# A helical minibinder for ribosomal protein uL13

A surface rich in lysine and arginine poses a problem of balance: a binder must complement its charges while covering the nonpolar side chains between them. The site considered here, on large ribosomal subunit protein uL13 from Ralstonia pickettii, is such a surface. Every structure and binding outcome below is computed, not measured.

Target sequence: MKTFSAKPHEVKRDWYVIDATDKVLGRVASEVAHRLRGKHKPEFTPHVDTGDFIIVINAAKLRVTGAKTTDKKYYRHSGYPGGIYETTFGKMQQRFPGRALEKAVKGMLPKGPLGYAMIKKLKVYAEGSHPHEAQQPKALEI

Starting binder: DKEIIREIREDLEVIAFLIRDIRDTIRDLEKGWMDEEDAIEEIEEYIEMIRDFIREVRRLIRKL

Backbone model:
């Protein structure tokens, strides 16, 4: 019996838009990574990028720190001393809105060519507009 | 002055973090995980951020 395996050019990909206003960076990054990997899809396979395109708007309005216990535990597992990782992303978010989110998501994706393909489907915008209207993106509540 | 020194130290840690990112990008390029155009673009972005944090550190030093 032949196991189902999606071919990259045959995968149908949806577009979603997330409004990052007042959302916690780590929570947004986790949801984005989940969607980019495509694990929620029935055709998911570990070797094929089956994920969707994710647009994040208002990335300048992200909060780097959030619920006391959850986000800090996540950042501490990055290999940096406790608060320095959170401070680093905070400084990046302050001066380069959205770049901290991109880096957080990239850290949650597979290493290698597949991960690089996945991160390319993430489109982050500091402000509230994006140029992807033709793709008819669906609002994603998180 | 203690707050200014702390800000400087934090900015330097960001710079160190970004330099590590450049090294990781170069390693990934050598492994064939990304093409040259993508790696150049990513490294240029890290360099832009580093330059900005260096300017911020210089601004803070003038306040001491």
């Amino acid at each position: 019996m032949k196991t189902f395996s999606a071919k990259p050019h045959e995968v149908k990909r949806d577009w979603y838009v997330i409004d990052a206003t007042d959302k916690v960076l780590g929570r947004v990054a986790s949801e984005v990574a989940h969607r980019l990997r495509g694990k929620h899809k029935p055709e998911f396979t570990p070797h094929v990028d089956t994920g969707d395109f994710i647009i994040v708007i208002n990335a300048a309005k992200l909060r780097v720190t959030g619920a006391k216990t959850t986000d800090k535990k996540y950042y501490r597992h990055s290999g940096y001393p406790g608060g320095i990782y959170e401070t680093t992303f905070g400084k990046m978010q302050q001066r380069f809105p959205g770049r901290a989110l991109e880096k957080a998501v990239k850290g949650m994706l597979p290493k290698g060519p597949l991960g690089y393909a996945m991160i390319k489907k993430l489109k982050v915008y500091a402000e509230g507009s994006h140029p992807h209207e033709a793709q008819q993106p669906k609002a994603l509540e998180i | 002055d203690k707050e200014i020194i702390r800000e400087i130290r934090e900015d330097l840690e960001v710079i160190a973090f970004l330099i590590r990112d450049i090294r990781d990008t170069i390693r990934d390029l050598e492994k064939g995980w990304m093409d040259e155009e993508d790696a150049i673009e990513e490294i240029e972005e890290y360099i832009e951020m580093i330059r900005d944090f260096i300017r911020e550190v210089r601004r803070l030093i003038r306040k001491l």

The binder sets two helices and their connecting loop against the site. Its residues run from 1 to 64, so all higher numbers belong to the target. Each step makes substitutions in the template, the best design so far, and is judged against it.

## Along the two helices

The first step changes Asp28 to Phe and Glu48 to Tyr. Asp28 rests against target Tyr116 and hydrogen-bonds to it, while Glu48 only grazes Phe96. By the model, the variant is less likely to bind, and it is dropped. Phe28 meets Lys111 and Gly112 instead, and Tyr48 lies against Phe96. The lost hydrogen bond may matter, but the two effects cannot be separated here.

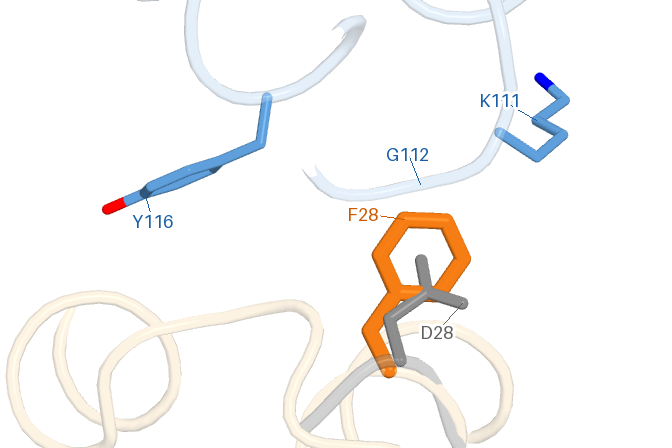
Asp28 to Phe, with the old side chain in gray, the new in orange, and target Lys111, Gly112 and Tyr116 in blue. These views use one predicted model apiece and draw its polar contacts as dashes; only those that persist from model to model count as bonds in the text.

The next step combines Glu42 to Asp, Ile47 to Leu and Asp52 to Trp. Glu42 forms a salt bridge with target Lys106, Ile47 has no lasting target contact, and Asp52 pairs with Arg95 and touches Phe96. The predicted chance of binding is about the same, so the template stays. Trp52 covers Arg95 and Phe96, the shorter Asp42 scarcely reaches Lys106, and Leu47 remains uninvolved. A gain and a loss may cancel.

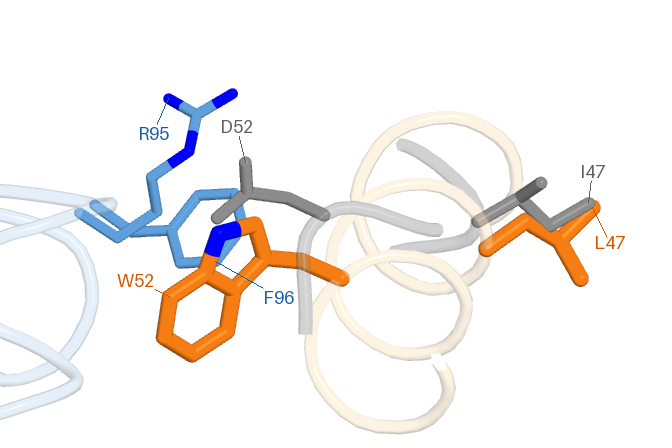
Asp52 to Trp and Ile47 to Leu, with target Arg95 and Phe96.

## The patch around target Met92

Phe17 to Tyr adds a hydroxyl to a ring seated among target Tyr80, Thr88, Phe89, Met92 and Lys103. The model finds binding about equally likely, and Phe17 stays. The tyrosine keeps Thr88, Met92 and Lys103 but trades the aromatic neighbors for Ile84, apparently an even exchange.

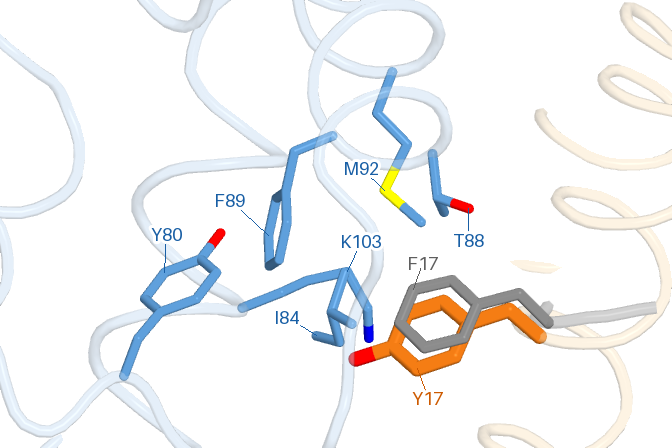
Phe17 to Tyr, with target Tyr80, Ile84, Thr88, Phe89, Met92 and Lys103.

Phe17 to Gln removes that ring, while Glu10 to Thr removes an acid that touches target Thr87 and pairs with Lys91. Predicted binding hardly changes, and neither is kept. Gln17 contacts Gly79 and hydrogen-bonds to the Tyr80 backbone, and Thr10 sits against Thr87, Thr88 and Lys91. These contacts may offset the lost packing and charge pair.

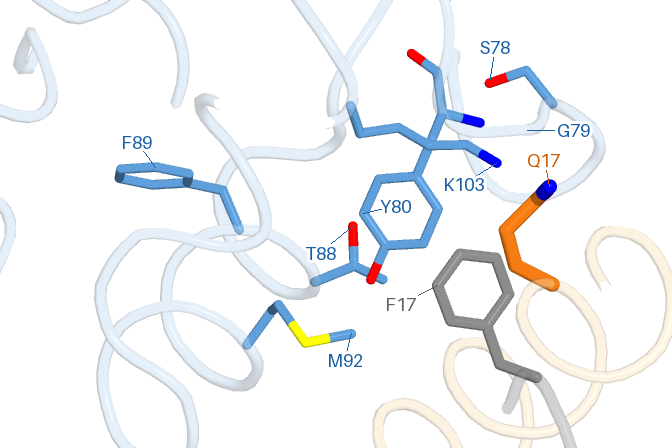
Phe17 to Gln, with target residues including Gly79, Tyr80, Phe89 and Met92.

## Target Phe96 and the edge near Lys91

Asp52 to Trp now comes alone, again replacing the acid beside target Arg95 and Phe96. This design is slightly more likely to bind, by the model, and becomes the template. The indole lies against Lys91, Arg95 and Phe96, and the binder shifts, moving its Glu10 from Lys91 to Tyr85. A broad ring plausibly suits both the phenyl group and the long aliphatic stems of the basic residues.

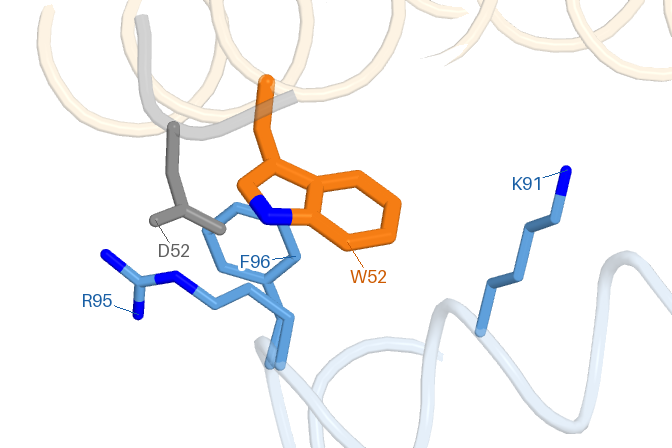
Asp52 to Trp, with target Lys91, Arg95 and Phe96.

Glu48 to Phe replaces an acid that, in this template, pairs with target Arg95 and touches Phe96. Binding becomes far less likely in the model, and Glu48 stays. Phe48 keeps only the Phe96 contact, and the binder shifts again. Losing the salt bridge may contribute.

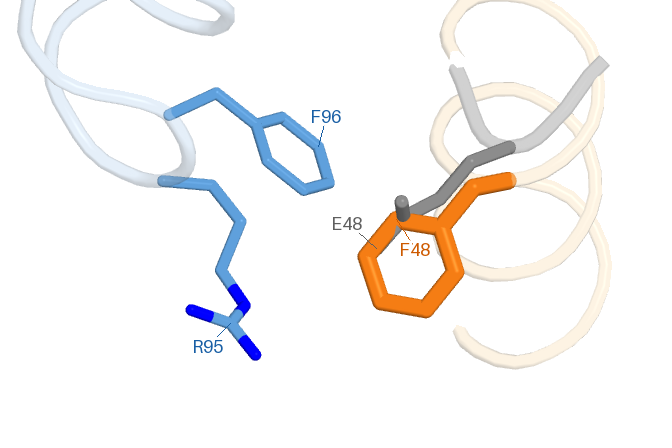
Glu48 to Phe, with target Arg95 and Phe96.

Glu10 to Phe alters a residue that leans on target Tyr85 and hydrogen-bonds to Thr87. The prediction is essentially unchanged, as is the template. Phe10 contacts Ile84 and Tyr85, so nonpolar packing may compensate for the hydrogen bond.

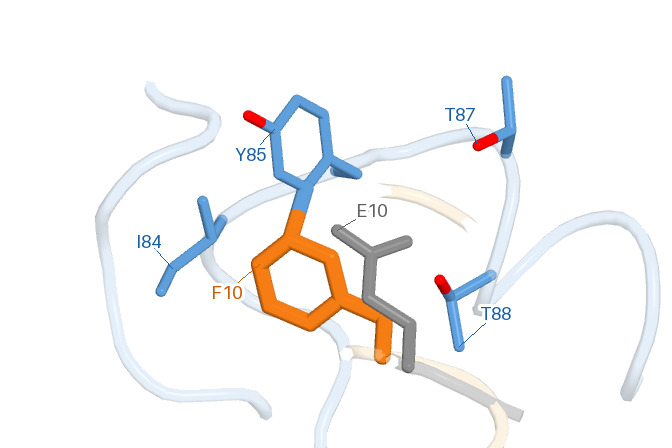
Glu10 to Phe, with target Ile84, Tyr85, Thr87 and Thr88.

Glu48 to Trp and Trp52 to Gln move the indole one helical turn. Both original residues contact target Arg95 and Phe96, and Trp52 also reaches Lys91. The model judges this variant far less likely to bind, and it is discarded. The binder cannot be placed reliably, so no contacts can explain the result.

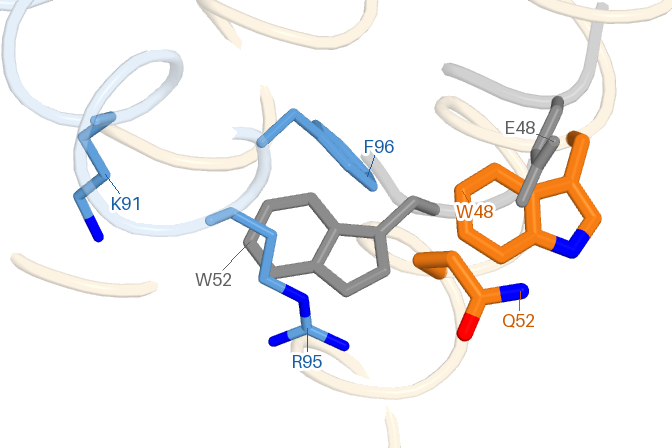
Trp52 to Gln and Glu48 to Trp, with target Lys91, Arg95 and Phe96.

Arg6 to Trp changes a position with no consistent target partner. The result is less likely to bind, by the model, and is set aside. Trp6 reaches Lys72, Lys73 and Tyr75, but binder Val14, Phe17 and Glu48 lose contact with Thr88, Pro81 and Phe96, respectively. Packing at the edge may come at the center's expense.

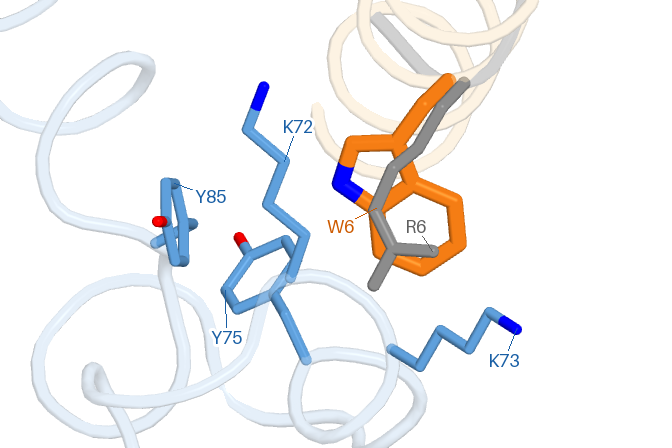
Arg6 to Trp, with target Lys72, Lys73, Tyr75 and Tyr85.

Glu10 to Gln, Asp38 to Gln and Leu60 to Glu come together. Glu10 contacts target Tyr85 and Thr87, Asp38 pairs with Lys120, and Leu60 brushes Lys91. Modelled binding is about as likely as before, and none is retained. Gln10 preserves its contacts, Gln38 touches Tyr116 and Lys120, and Glu60 pairs with Lys91. Binder Asp35 takes over the bridge to Lys120, suggesting that charge pairs are merely redistributed.

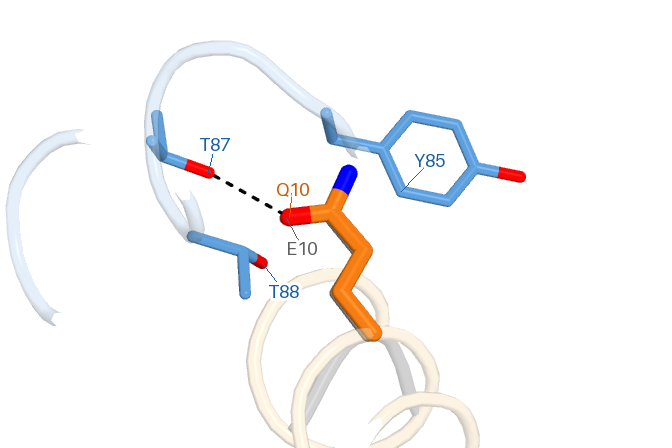
Glu10 to Gln, with target Tyr85, Thr87 and Thr88.

## The basic stretch from target Lys91 to Lys103

Met49 to Glu puts a charge where methionine contacts target Met92, Phe96 and Arg99. The model makes binding more likely, and this design becomes the template. Glu49 still lies against Phe96 and Arg99 and forms salt bridges with Arg99 and Lys103. Its methylenes probably preserve useful packing while its carboxylate complements the charges.

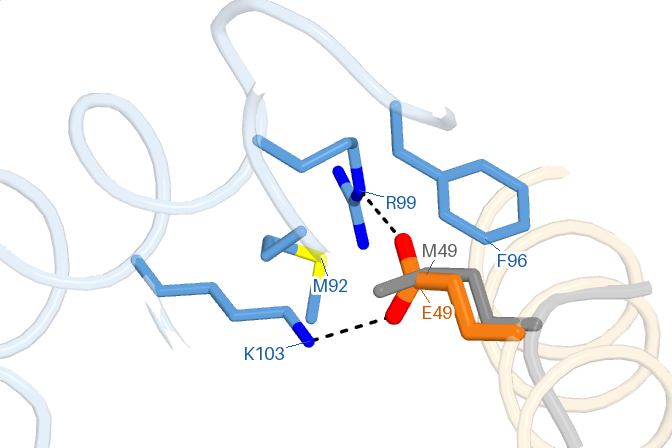
Met49 to Glu, with target Met92, Phe96, Arg99 and Lys103.

Glu48 to Tyr is then made alone, with Glu48 now only skimming target Phe96. Binding is predicted to be less likely, so the glutamate remains. Tyr48 settles against Phe96, while binder Glu10 replaces Glu7 at Lys91. Every variant with an aromatic at position 48 has fared worse, even with no salt bridge there to lose. A bulky ring may disturb the binder's seating, though the contacts do not establish this.

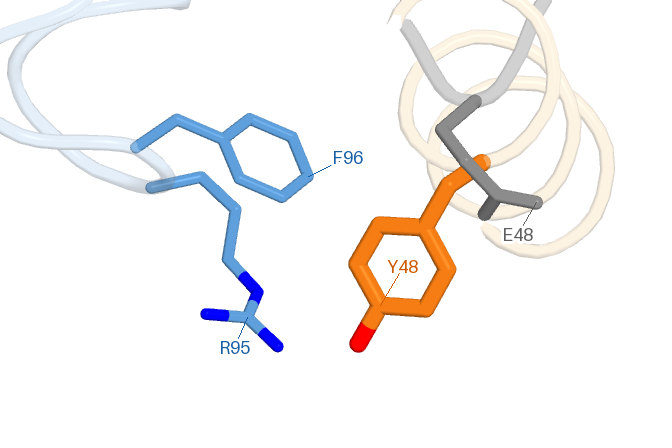
Glu48 to Tyr, with target Arg95 and Phe96.

Glu7 to Asp shortens an acid that touches and pairs with target Lys91. The model sees little difference, and the template stands. Asp7 keeps the salt bridge, which may be why the shortening is tolerated.

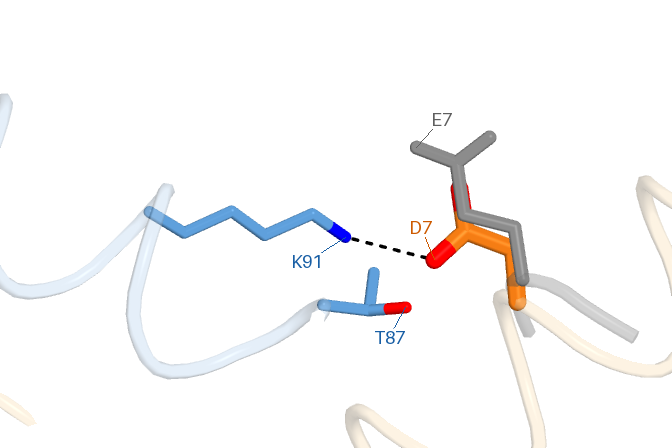
Glu7 to Asp, with target Thr87 and Lys91.

Another step joins Met34 to Ile, Glu45 to Arg and Tyr46 to Asp. Met34 touches target Tyr116, Glu45 pairs with Arg99 but lies near the like-charged Glu102, and Tyr46 rests on Lys103. By the model, the combination is more likely to bind, and all three enter the template. The binder shifts, with Ile34 still on Tyr116. Arg45 pairs with Glu102, although close to Arg99, and Asp46 bridges Arg99 and Lys103. Better charge matching is a plausible cause, but no single substitution can be credited.

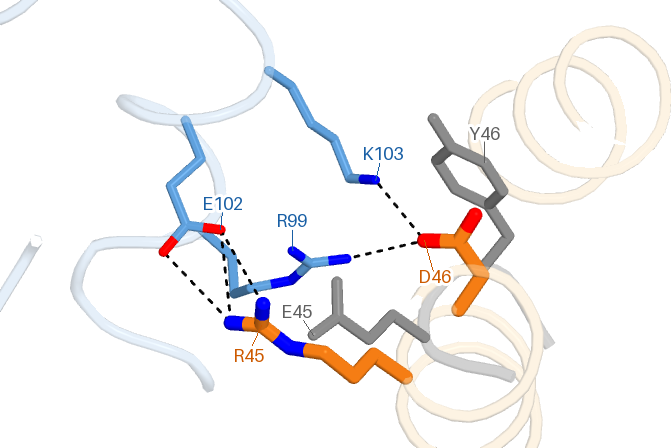
Glu45 to Arg and Tyr46 to Asp, with target Arg99, Glu102 and Lys103.

Asp21 to Glu lengthens an acid paired with target Lys103, and Glu36 to Arg reverses a charge that has no stable target contact. Binding is slightly more likely in the model, and both are kept. Glu21 adds packing against Lys103 to its salt bridge, while Arg36 finds no partner. The extra reach may help, though its effect is not isolated.

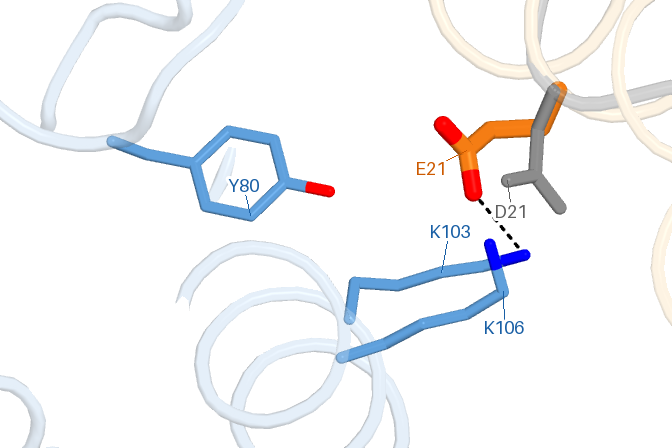
Asp21 to Glu, with target Tyr80, Lys103 and Lys106.

## The interface as a whole

This last template is the best design, far more likely to bind than the start by the model, and its interface is predicted with confidence. It carries Glu21, Ile34, Arg36, Arg45, Asp46, Glu49 and Trp52.

Final binder: DKEIIREIREDLEVIAFLIREIRDTIRDLEKGWIDREDAIEEIERDIEEIRWFIREVRRLIRKL

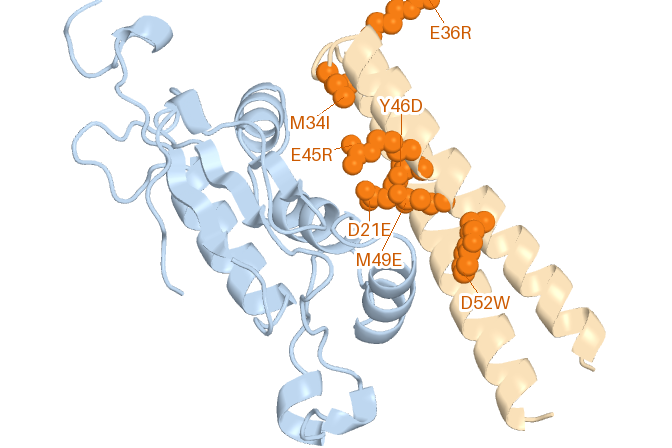
The final complex, with the target in pale blue, the binder in pale orange and side chains that differ from the start as orange spheres.

The predictions favor acids facing target Arg99 and Lys103, most clearly binder Glu49, accompanied by Glu21, Glu42 and Asp46, with Arg45 opposite Glu102. They slightly favor tryptophan at position 52, against Arg95 and Phe96. Binder Val14, Phe17 and Phe53 supply further nonpolar packing, although position 17 tolerates alternatives. Trp33, Ile34 and Asp28 gather around target Tyr116, and Asp38 pairs with Lys120. Acids at positions 7, 10 and 11 surround Lys91, with position 10 accepting varied chemistry. The predictions disfavor aromatic rings at position 48 and tryptophan at position 6, even where these add contacts.